# Mutating a nanobody against a DUF427 protein

The target is a DUF427 domain-containing protein from Agaricales.

Target sequence: MPRVMLNGTVLAQSDKTVVVEGNHYFPPSSVDKSLLSESKTHTVCPWKGTASYYNATVGKNEVNDIAWFYPHPSDKAKNIQDYVAFYKNKVEID

Starting nanobody, numbered sequentially along the chain: QVQLVESGGGVVQPGRSLRLSCAASGFSLSDYAMGWYRQAPGKQRELVARIGGINGTTNYADSVKGRFTISRDNSKNTMYLQMNSLKPEDTAVYYCAAKNAYKASKGYDYWGQGTQVTVSS

This is the structural model for those sequences.
């Protein structure tokens, strides 16, 4: 079961992730959004659409753009709408 | 009407224990991350302990690790803070707070009114 941690705190855990381009996309209901806030960062993927980003704060640790999601994905990526993926170099995933 | 009500505060001698309770009404704690904050006179409010709403992961301030334990009982819609080995520096007003676990927004949704904890000889 994929699990995402930041300094021992679980941010997401699910056995219902979708893997796209080597990244686990977590269902929105499996993500503890109380630890997250919206980032102003947006990027454009040619085939998935525009990604929005989250920042995380756990205690004194602040990590900008720790995760991304597609609120309005292109048709080919509708199966991951609002699913959350995390940067592997900013979290612990096991 | 949504409400968080703290109880269990009081005056105790150093080395003793207290258990604080935070009872929620008007909403279900199961969808919320919960926290205990404290504010001593002349100090900023600080996080003491937090428990996640989805995964139940706990976090503690360094000053209380090993002495304080946060827990929750969803069937009673109540969160607890067990405070052992109390020290004078733990003297503060203790507040419970709740934040929706499914919303990535700033700030806490609900705050209690606070309960005083005084640790003195």
């Amino acid at each position: 079961m994929p699990r995402v941690m930041l300094n021992g705190t679980v941010l997401a855990q699910s056995d219902k992730t979708v893997v796209v381009e080597g990244n686990h996309y977590f269902p929105p209901s499996s993500v503890d959004k109380s630890l997250l806030s919206e980032s102003k960062t947006h990027t454009v993927c040619p085939w998935k659409g525009t990604a929005s980003y989250y920042n995380a704060t756990v205690g004194k640790n602040e990590v900008n753009d720790i995760a991304w999601f597609y609120p309005h994905p292109s048709d080919k990526a509708k199966n991951i709408q609002d699913y959350v993926a995390f940067y592997k170099n900013k979290v612990e995933i096991d | 009407q949504v409400q968080l009500v703290e109880s269990g505060g009081g005056v105790v001698q150093p080395g003793r224990s207290l258990r604080l309770s935070c009872a929620a009404s008007g909403f279900s704690l199961s969808d919320y991350a919960m926290g205990w904050y404290r504010q001593a006179p002349g100090k900023q409010r600080e996080l003491v302990a937090r428990i996640g709403g989805i995964n139940g992961t706990t976090n503690y301030a360094d000053s209380v690790k090993g002495r304080f334990t946060i827990s929750r009982d969803n069937s009673k819609n109540t969160m607890y803070l067990q405070m052992n080995s109390l020290k004078p520096e733990d003297t503060a007003v203790y507040y419970c707070a709740a934040k929706n676990a499914y919303k990535a927004s700033k700030g806490y949704d609900y705050w209690g009114q606070g309960t005083q904890v005084t640790v003195s000889s």

All structures and outcomes here are computed, and none is measured in an experiment.

## 1. K106H

Would the nanobody bind better or worse with K106H, in its CDR3 loop? Worse, according to the prediction. The lysine has no consistent contact with the target, while histidine rests against target S37. That added contact does not explain the decline. The starting design remains the reference, the best design so far, on which each trial is built and judged.

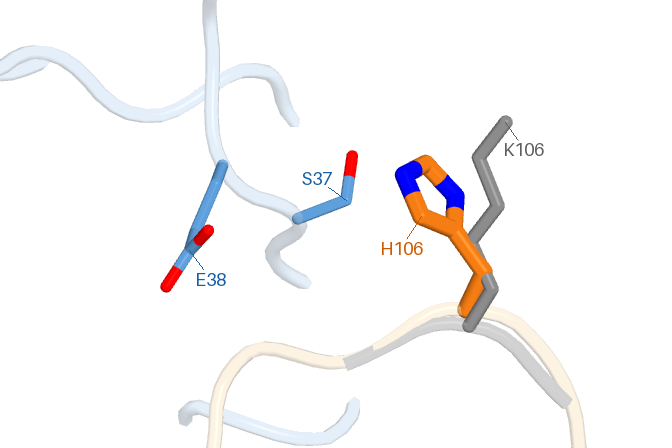
K106H beside target S37 and E38, with the old side chain in gray, the new one in orange and target residues in blue. Dashes in these pictures mark polar contacts in a single prediction; the text goes by what most predictions agree on, which may be fewer bonds.

## 2. A33N

Is A33N, in CDR1, tolerated without loss of affinity? No, predicted affinity falls sharply. The alanine only grazes target S34, and with asparagine the nanobody has no reliable placement on the target. A light contact need not mean spare room, and the larger amide may simply not fit.

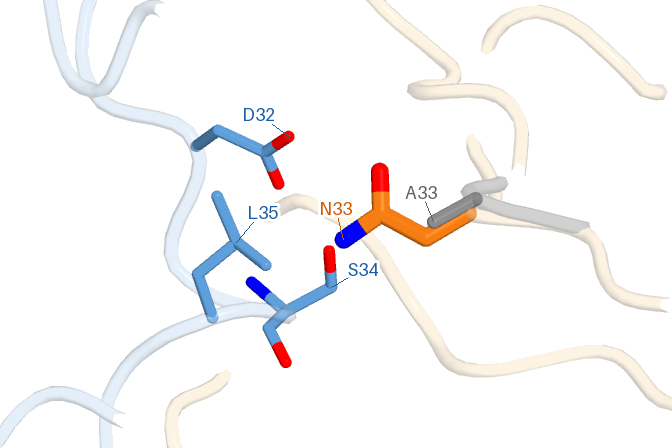
A33N laid onto the reference pose, near target D32, S34 and L35.

## 3. I54Y+T57W

Is the CDR2 variant I54Y+T57W going to bind worse? Yes, it is predicted to be far worse. Binder I54 skims target residues S29 to D32, and binder T57 brushes target V10. With two aromatic rings in their place, no convincing complex emerges. Crowding is a plausible cause, though either mutation could be responsible.

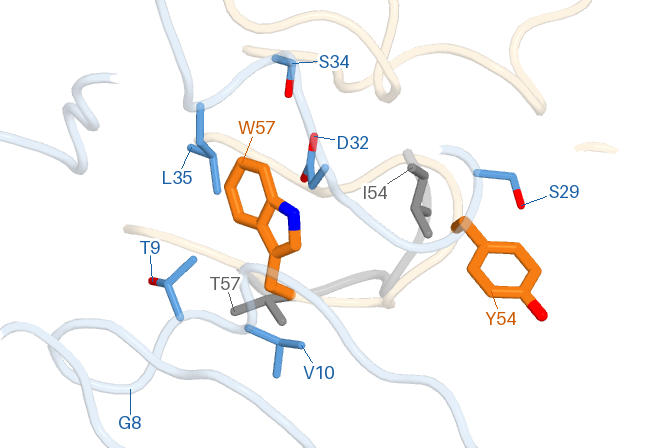
I54Y+T57W laid onto the reference pose, near target T9, V10, S29 and D32.

## 4. A104N

Should A104N, in CDR3, be avoided? Yes, modelled binding drops steeply. The alanine's methyl group nestles against target L36, S37 and Y54, whereas the asparagine variant finds no dependable binding position. This partly nonpolar patch probably suits a methyl better than a larger amide that needs hydrogen-bond partners.

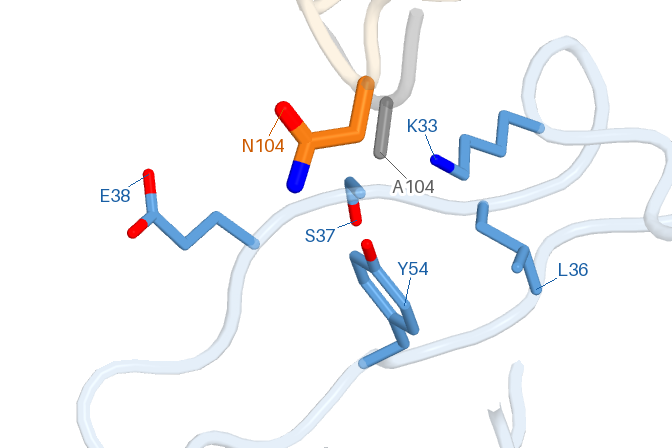
A104N among target K33, L36, S37, E38 and Y54.

## 5. N55Q+K103Y

What does N55Q+K103Y do to the bound state? It is predicted to destabilise it. In CDR2, N55 lightly touches target V10, Q13 and S30, and the longer glutamine makes a hydrogen bond to the S30 backbone. In CDR3, position 103 only brushes target K33 and S34 as either lysine or tyrosine. These contacts reveal neither why the pair loses nor which mutation is responsible.

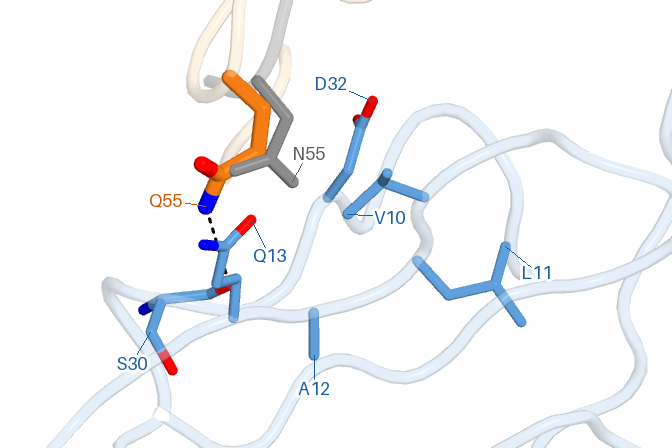
N55Q near target V10, Q13, S30 and D32.

## 6. G53R+A101N

Does binding rise with G53R+A101N? No, predicted binding falls a long way, and the nanobody's placement becomes uncertain. In the reference, G53 of CDR2 lies just within reach of target D32, and A101 of CDR3 shares a backbone hydrogen bond with target K33. Arginine could in principle pair with the aspartate, but enlarging either small residue may hold the two backbones apart.

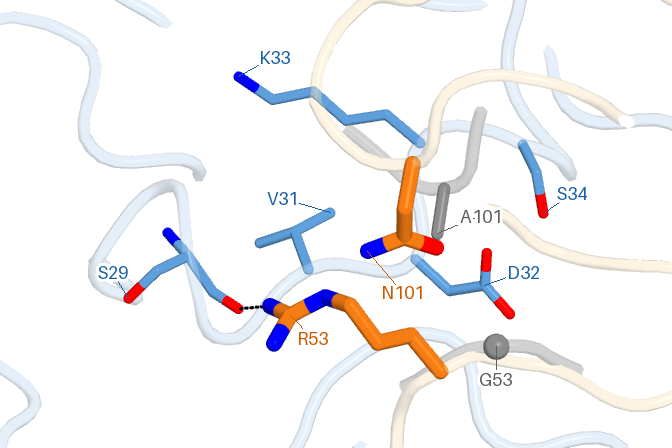
G53R+A101N near target S29, V31, D32, K33 and S34.

## 7. G53K+Y102T

With G53K+Y102T, would the nanobody bind better or worse? Worse, the prediction suggests. Where binder G53 grazes only target D32, lysine also brushes S29 and V31, yet forms no salt bridge. In CDR3, threonine keeps the tyrosine's faint contact with target K33 and loses the one with S29. The effects cannot be separated, but neither pair with a positive charge at 53 has helped.

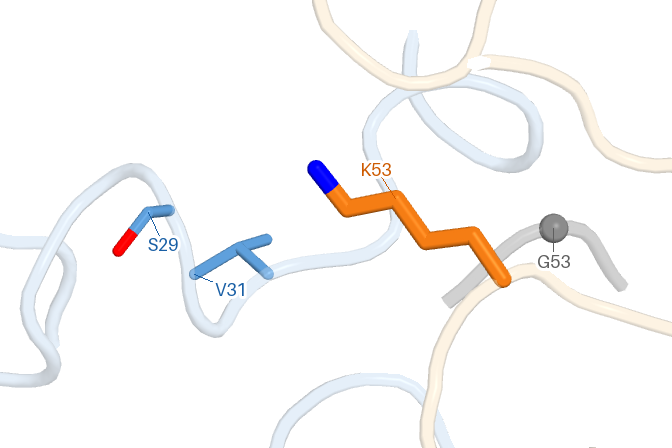
G53K beside target S29 and V31.

## 8. A33G

Can the nanobody take A33G without losing affinity? Yes, and predicted affinity even improves. Glycine, like alanine, only grazes target S34, so the differences lie elsewhere. The binder's G53 backbone gains a hydrogen bond to target D32, and binder K99 gains hydrogen bonds to the backbone of target K33 and L36. Binder R50 loses its bond to target S34.

Removing the methyl may let the neighbouring loops settle closer, which also fits the poor result with asparagine. A33G joins the reference.

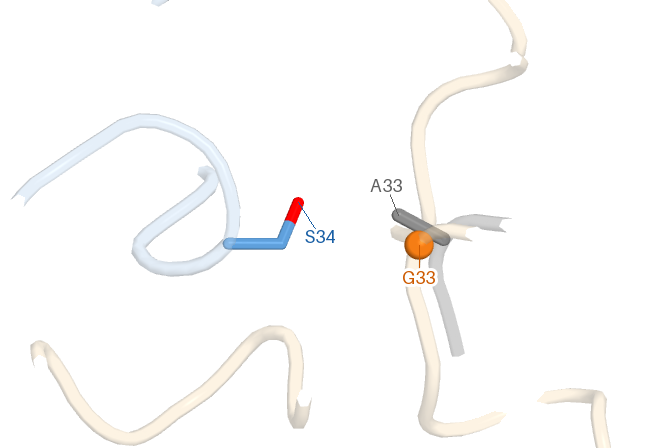
A33G beside target S34.

## 9. K106H with G33 in place

Is K106H going to bind worse than the updated reference? Yes, predicted binding again declines. Binder K106 now brushes target S37, while histidine sits more firmly against it and hydrogen-bonds to the backbone of target E38. The extra contacts do not account for the result. One possibility is that lysine's positive charge is useful near the acidic E38, even without touching it.

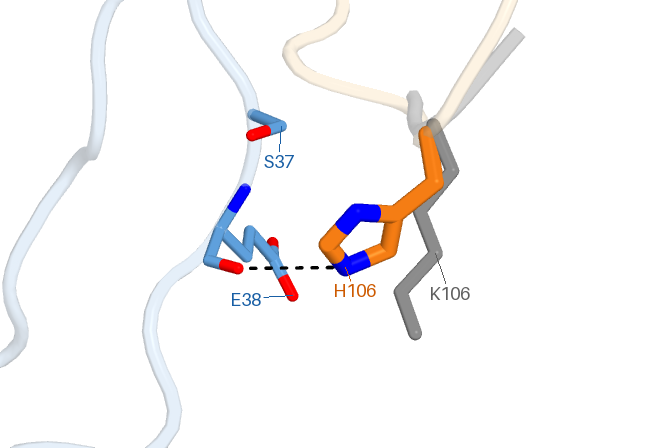
K106H beside target S37 and E38.

## 10. S28T

Should S28T be avoided? Not necessarily, since it is predicted to be about neutral. Neither serine nor threonine makes a lasting target contact at this CDR1 position, so the extra methyl presumably has little to act on. The reference keeps S28.

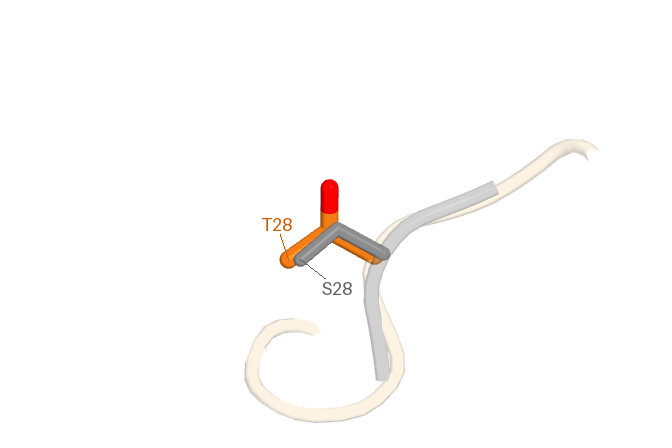
S28T, with no target residue close enough to draw.

## 11. N59F

How does N59F, in CDR2, affect the bound state? The modelled complex is stabilised. Asparagine touches and hydrogen-bonds to target T9, whereas phenylalanine lies against target V58 and G59. Elsewhere, binder R50 gains hydrogen bonds to the backbone of target S34 and T57, and the binder's I54 backbone gains one to target D32.

Covering a valine and a glycine with a nonpolar ring may be worth more than the old polar link, for which water can compete. The reference now carries A33G+N59F.

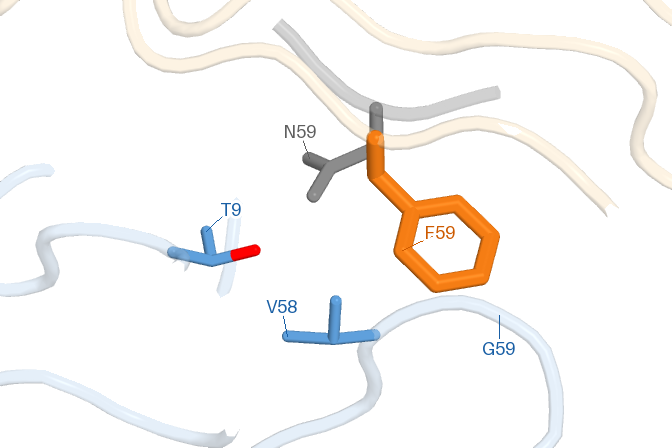
N59F near target T9, V58 and G59.

## 12. Y102W

Does binding increase with Y102W? No, it falls in the prediction. This CDR3 tyrosine lightly touches target S29 and K33, while tryptophan leans more fully on S29 alone. The contacts offer no clear reason for the loss, though the broader ring may sit less comfortably in the loop.

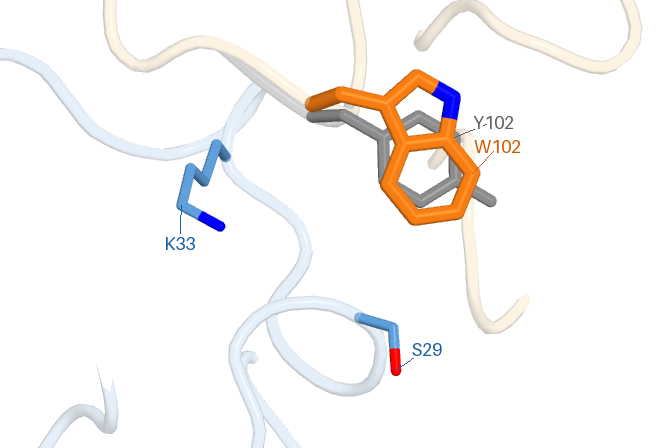
Y102W beside target S29 and K33.

## 13. N55L+N100L

Would the nanobody bind better or worse after N55L+N100L? Much worse, by prediction, with no trustworthy bound arrangement. In the reference, binder N55 rests on target V10, and N100 in CDR3 shares a backbone hydrogen bond with target S34. Leucine has the same backbone groups, so any harm at 100 would probably come through side-chain fit or loop shape. Either mutation could be the cause.

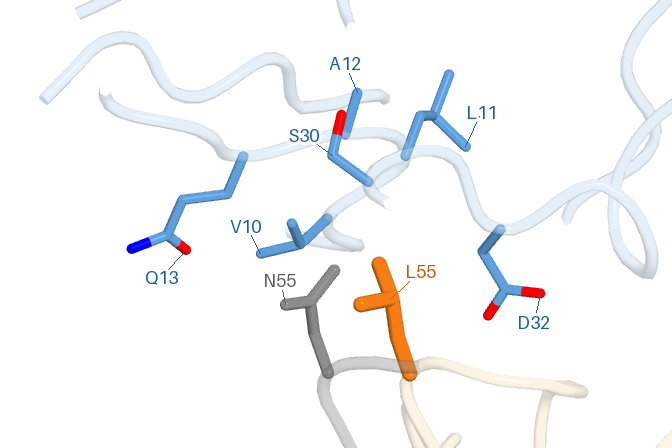
N55L near target V10, Q13, S30 and D32.

## 14. N55V

Is N55V tolerated without loss of affinity? No, some predicted affinity is lost. Valine rests against target V10 just as asparagine does, so the contacts leave the difference unexplained. Asparagine readily adopts turn conformations that are awkward for branched valine, and it may be helping to shape CDR2.

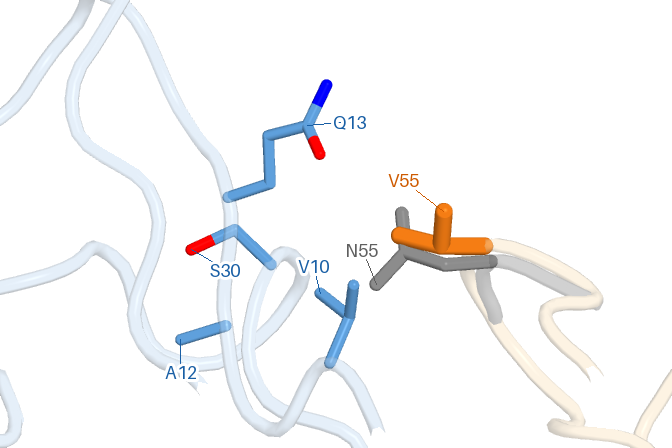
N55V near target V10, A12, Q13 and S30.

## 15. T58Y+A104H

Is the T58Y+A104H variant going to bind worse? Yes, it is expected to be far worse. Binder position 58 only grazes target T9 before and after. Binder A104 sits against target L36, S37 and Y54, and in this reference also shares a backbone hydrogen bond with E38.

Histidine instead contacts target K33, Y54 and F69 and hydrogen-bonds to Y54. The E38 bond disappears, as does binder R50's bond to the target S34 backbone. This suggests that the ring displaces CDR3, although T58Y may contribute to the loss.

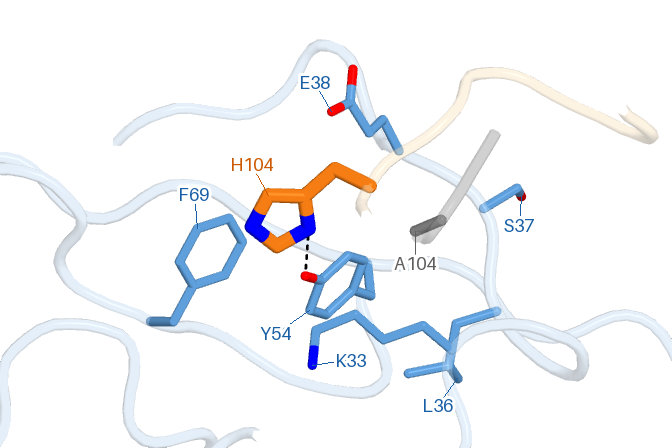
A104H among target K33, L36, S37, E38, Y54 and F69.

## 16. A104R

Is A104R a mutation to avoid? Yes, computed binding drops sharply. Alanine's close fit against target L36, S37 and Y54, and its backbone bond to E38, give way to a complex that cannot be placed reliably. Asparagine and arginine have each fared badly here alone, as has histidine in a pair, which points to size as the shared problem.

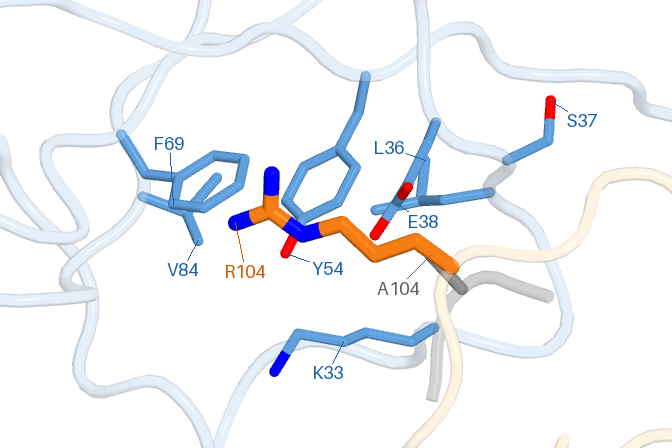
A104R laid onto the reference pose, near target L36, S37, E38, Y54 and F69.

## 17. R50W+A101S

What is the impact of R50W+A101S on the bound state? It is strongly destabilised in the prediction, leaving no credible binding position. Tryptophan removes the CDR2 arginine that hydrogen-bonds to the backbone of target S34 and T57. Serine adds a hydroxyl where binder A101 pairs with the backbone of target K33. The rigid ring, the hydroxyl or both may obstruct a close approach.

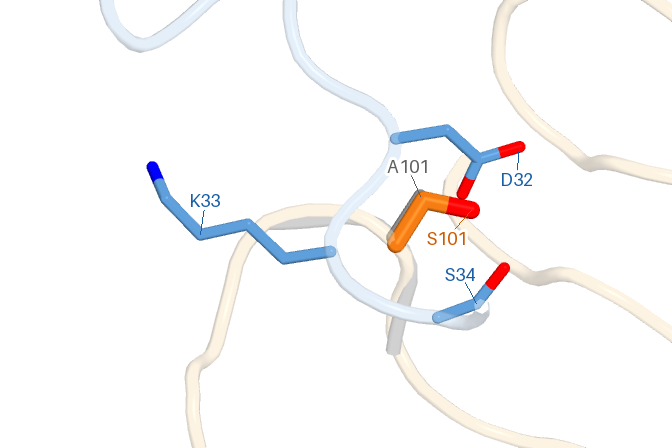
A101S laid onto the reference pose, beside target D32, K33 and S34.

## 18. R50I+T57S

Does binding rise after R50I+T57S, both in CDR2? Yes, predicted binding rises. Isoleucine gives up the arginine's hydrogen bonds to the target backbone and only brushes target L35 and G59. Serine at binder position 57 does what threonine did, resting on target T9 and V10 and hydrogen-bonding to the V10 backbone.

The contacts alone do not explain the gain. Burying a charged arginine may cost more than its bonds repay, or the smaller serine may ease the fit. Both mutations enter the reference, and neither can take sole credit.

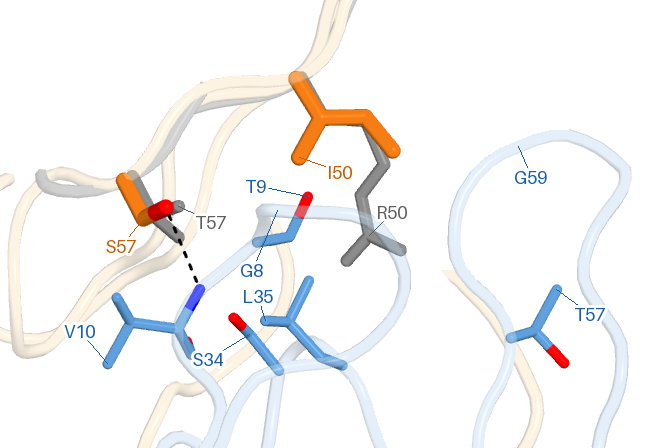
R50I+T57S near target T9, V10, S34, L35, T57 and G59.

## 19. G33E

Would binding be better or worse with G33E? Far worse, the prediction says. Binder G33 just grazes target S34, and with glutamate no dependable complex forms. A negative charge near target D32 may hurt, but neutral asparagine also fares badly here and glycine beats alanine, so lack of space is the simpler inference.

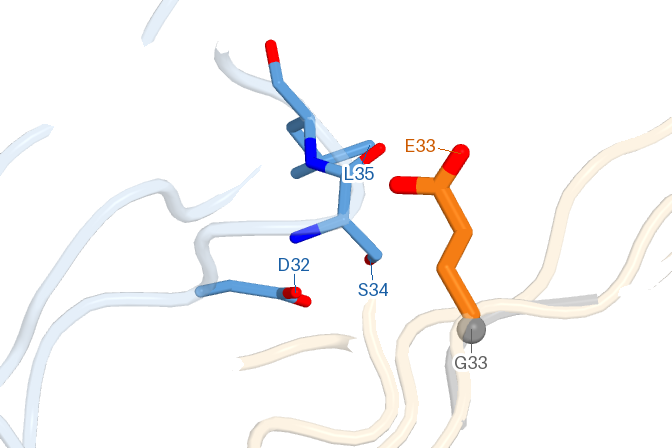
G33E laid onto the reference pose, near target D32, S34 and L35.

## The final design and what the target wants

The best design overall carries A33G+R50I+T57S+N59F and is predicted to bind far better than the starting nanobody, with a confidently modelled interface.

Final sequence: QVQLVESGGGVVQPGRSLRLSCAASGFSLSDYGMGWYRQAPGKQRELVAIIGGINGSTFYADSVKGRFTISRDNSKNTMYLQMNSLKPEDTAVYYCAAKNAYKASKGYDYWGQGTQVTVSS

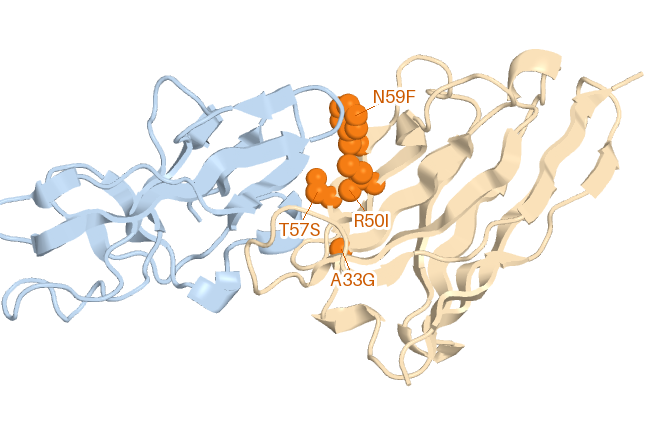
The whole final complex, with the target in pale blue, the binder in pale orange and side chains that differ from the start as orange spheres.

The predictions favor a binder that brings its backbone close to target residues D32 to E38. The backbones of binder G53 and I54 hydrogen-bond to target D32, while binder A101 and A104 pair with the backbones of target K33 and E38. Binder K99 adds hydrogen bonds to the target backbone at K33, S34 and L36. Small residues appear to permit this approach, most clearly glycine at binder position 33 and alanine at 104. The case for keeping G53 and A101 small rests only on paired mutations.

Around that core, the predictions favor phenylalanine at binder position 59 against target V58 and G59, asparagine at 55 against target V10, and tyrosine at 102 against target S29. Nonpolar I50 and small, polar S57 are favored as a pair on the binder, with the serine lying along target T9 and V10. Lysine is preferred to histidine at 106.

The main things to avoid are added bulk at binder positions 33 and 104 and, less certainly, large side chains at 53, 54, 57 and 101. An extra contact is not enough reason to keep a mutation, since several variants gain one and still lose predicted affinity. The designs that fare best preserve the close backbone fit.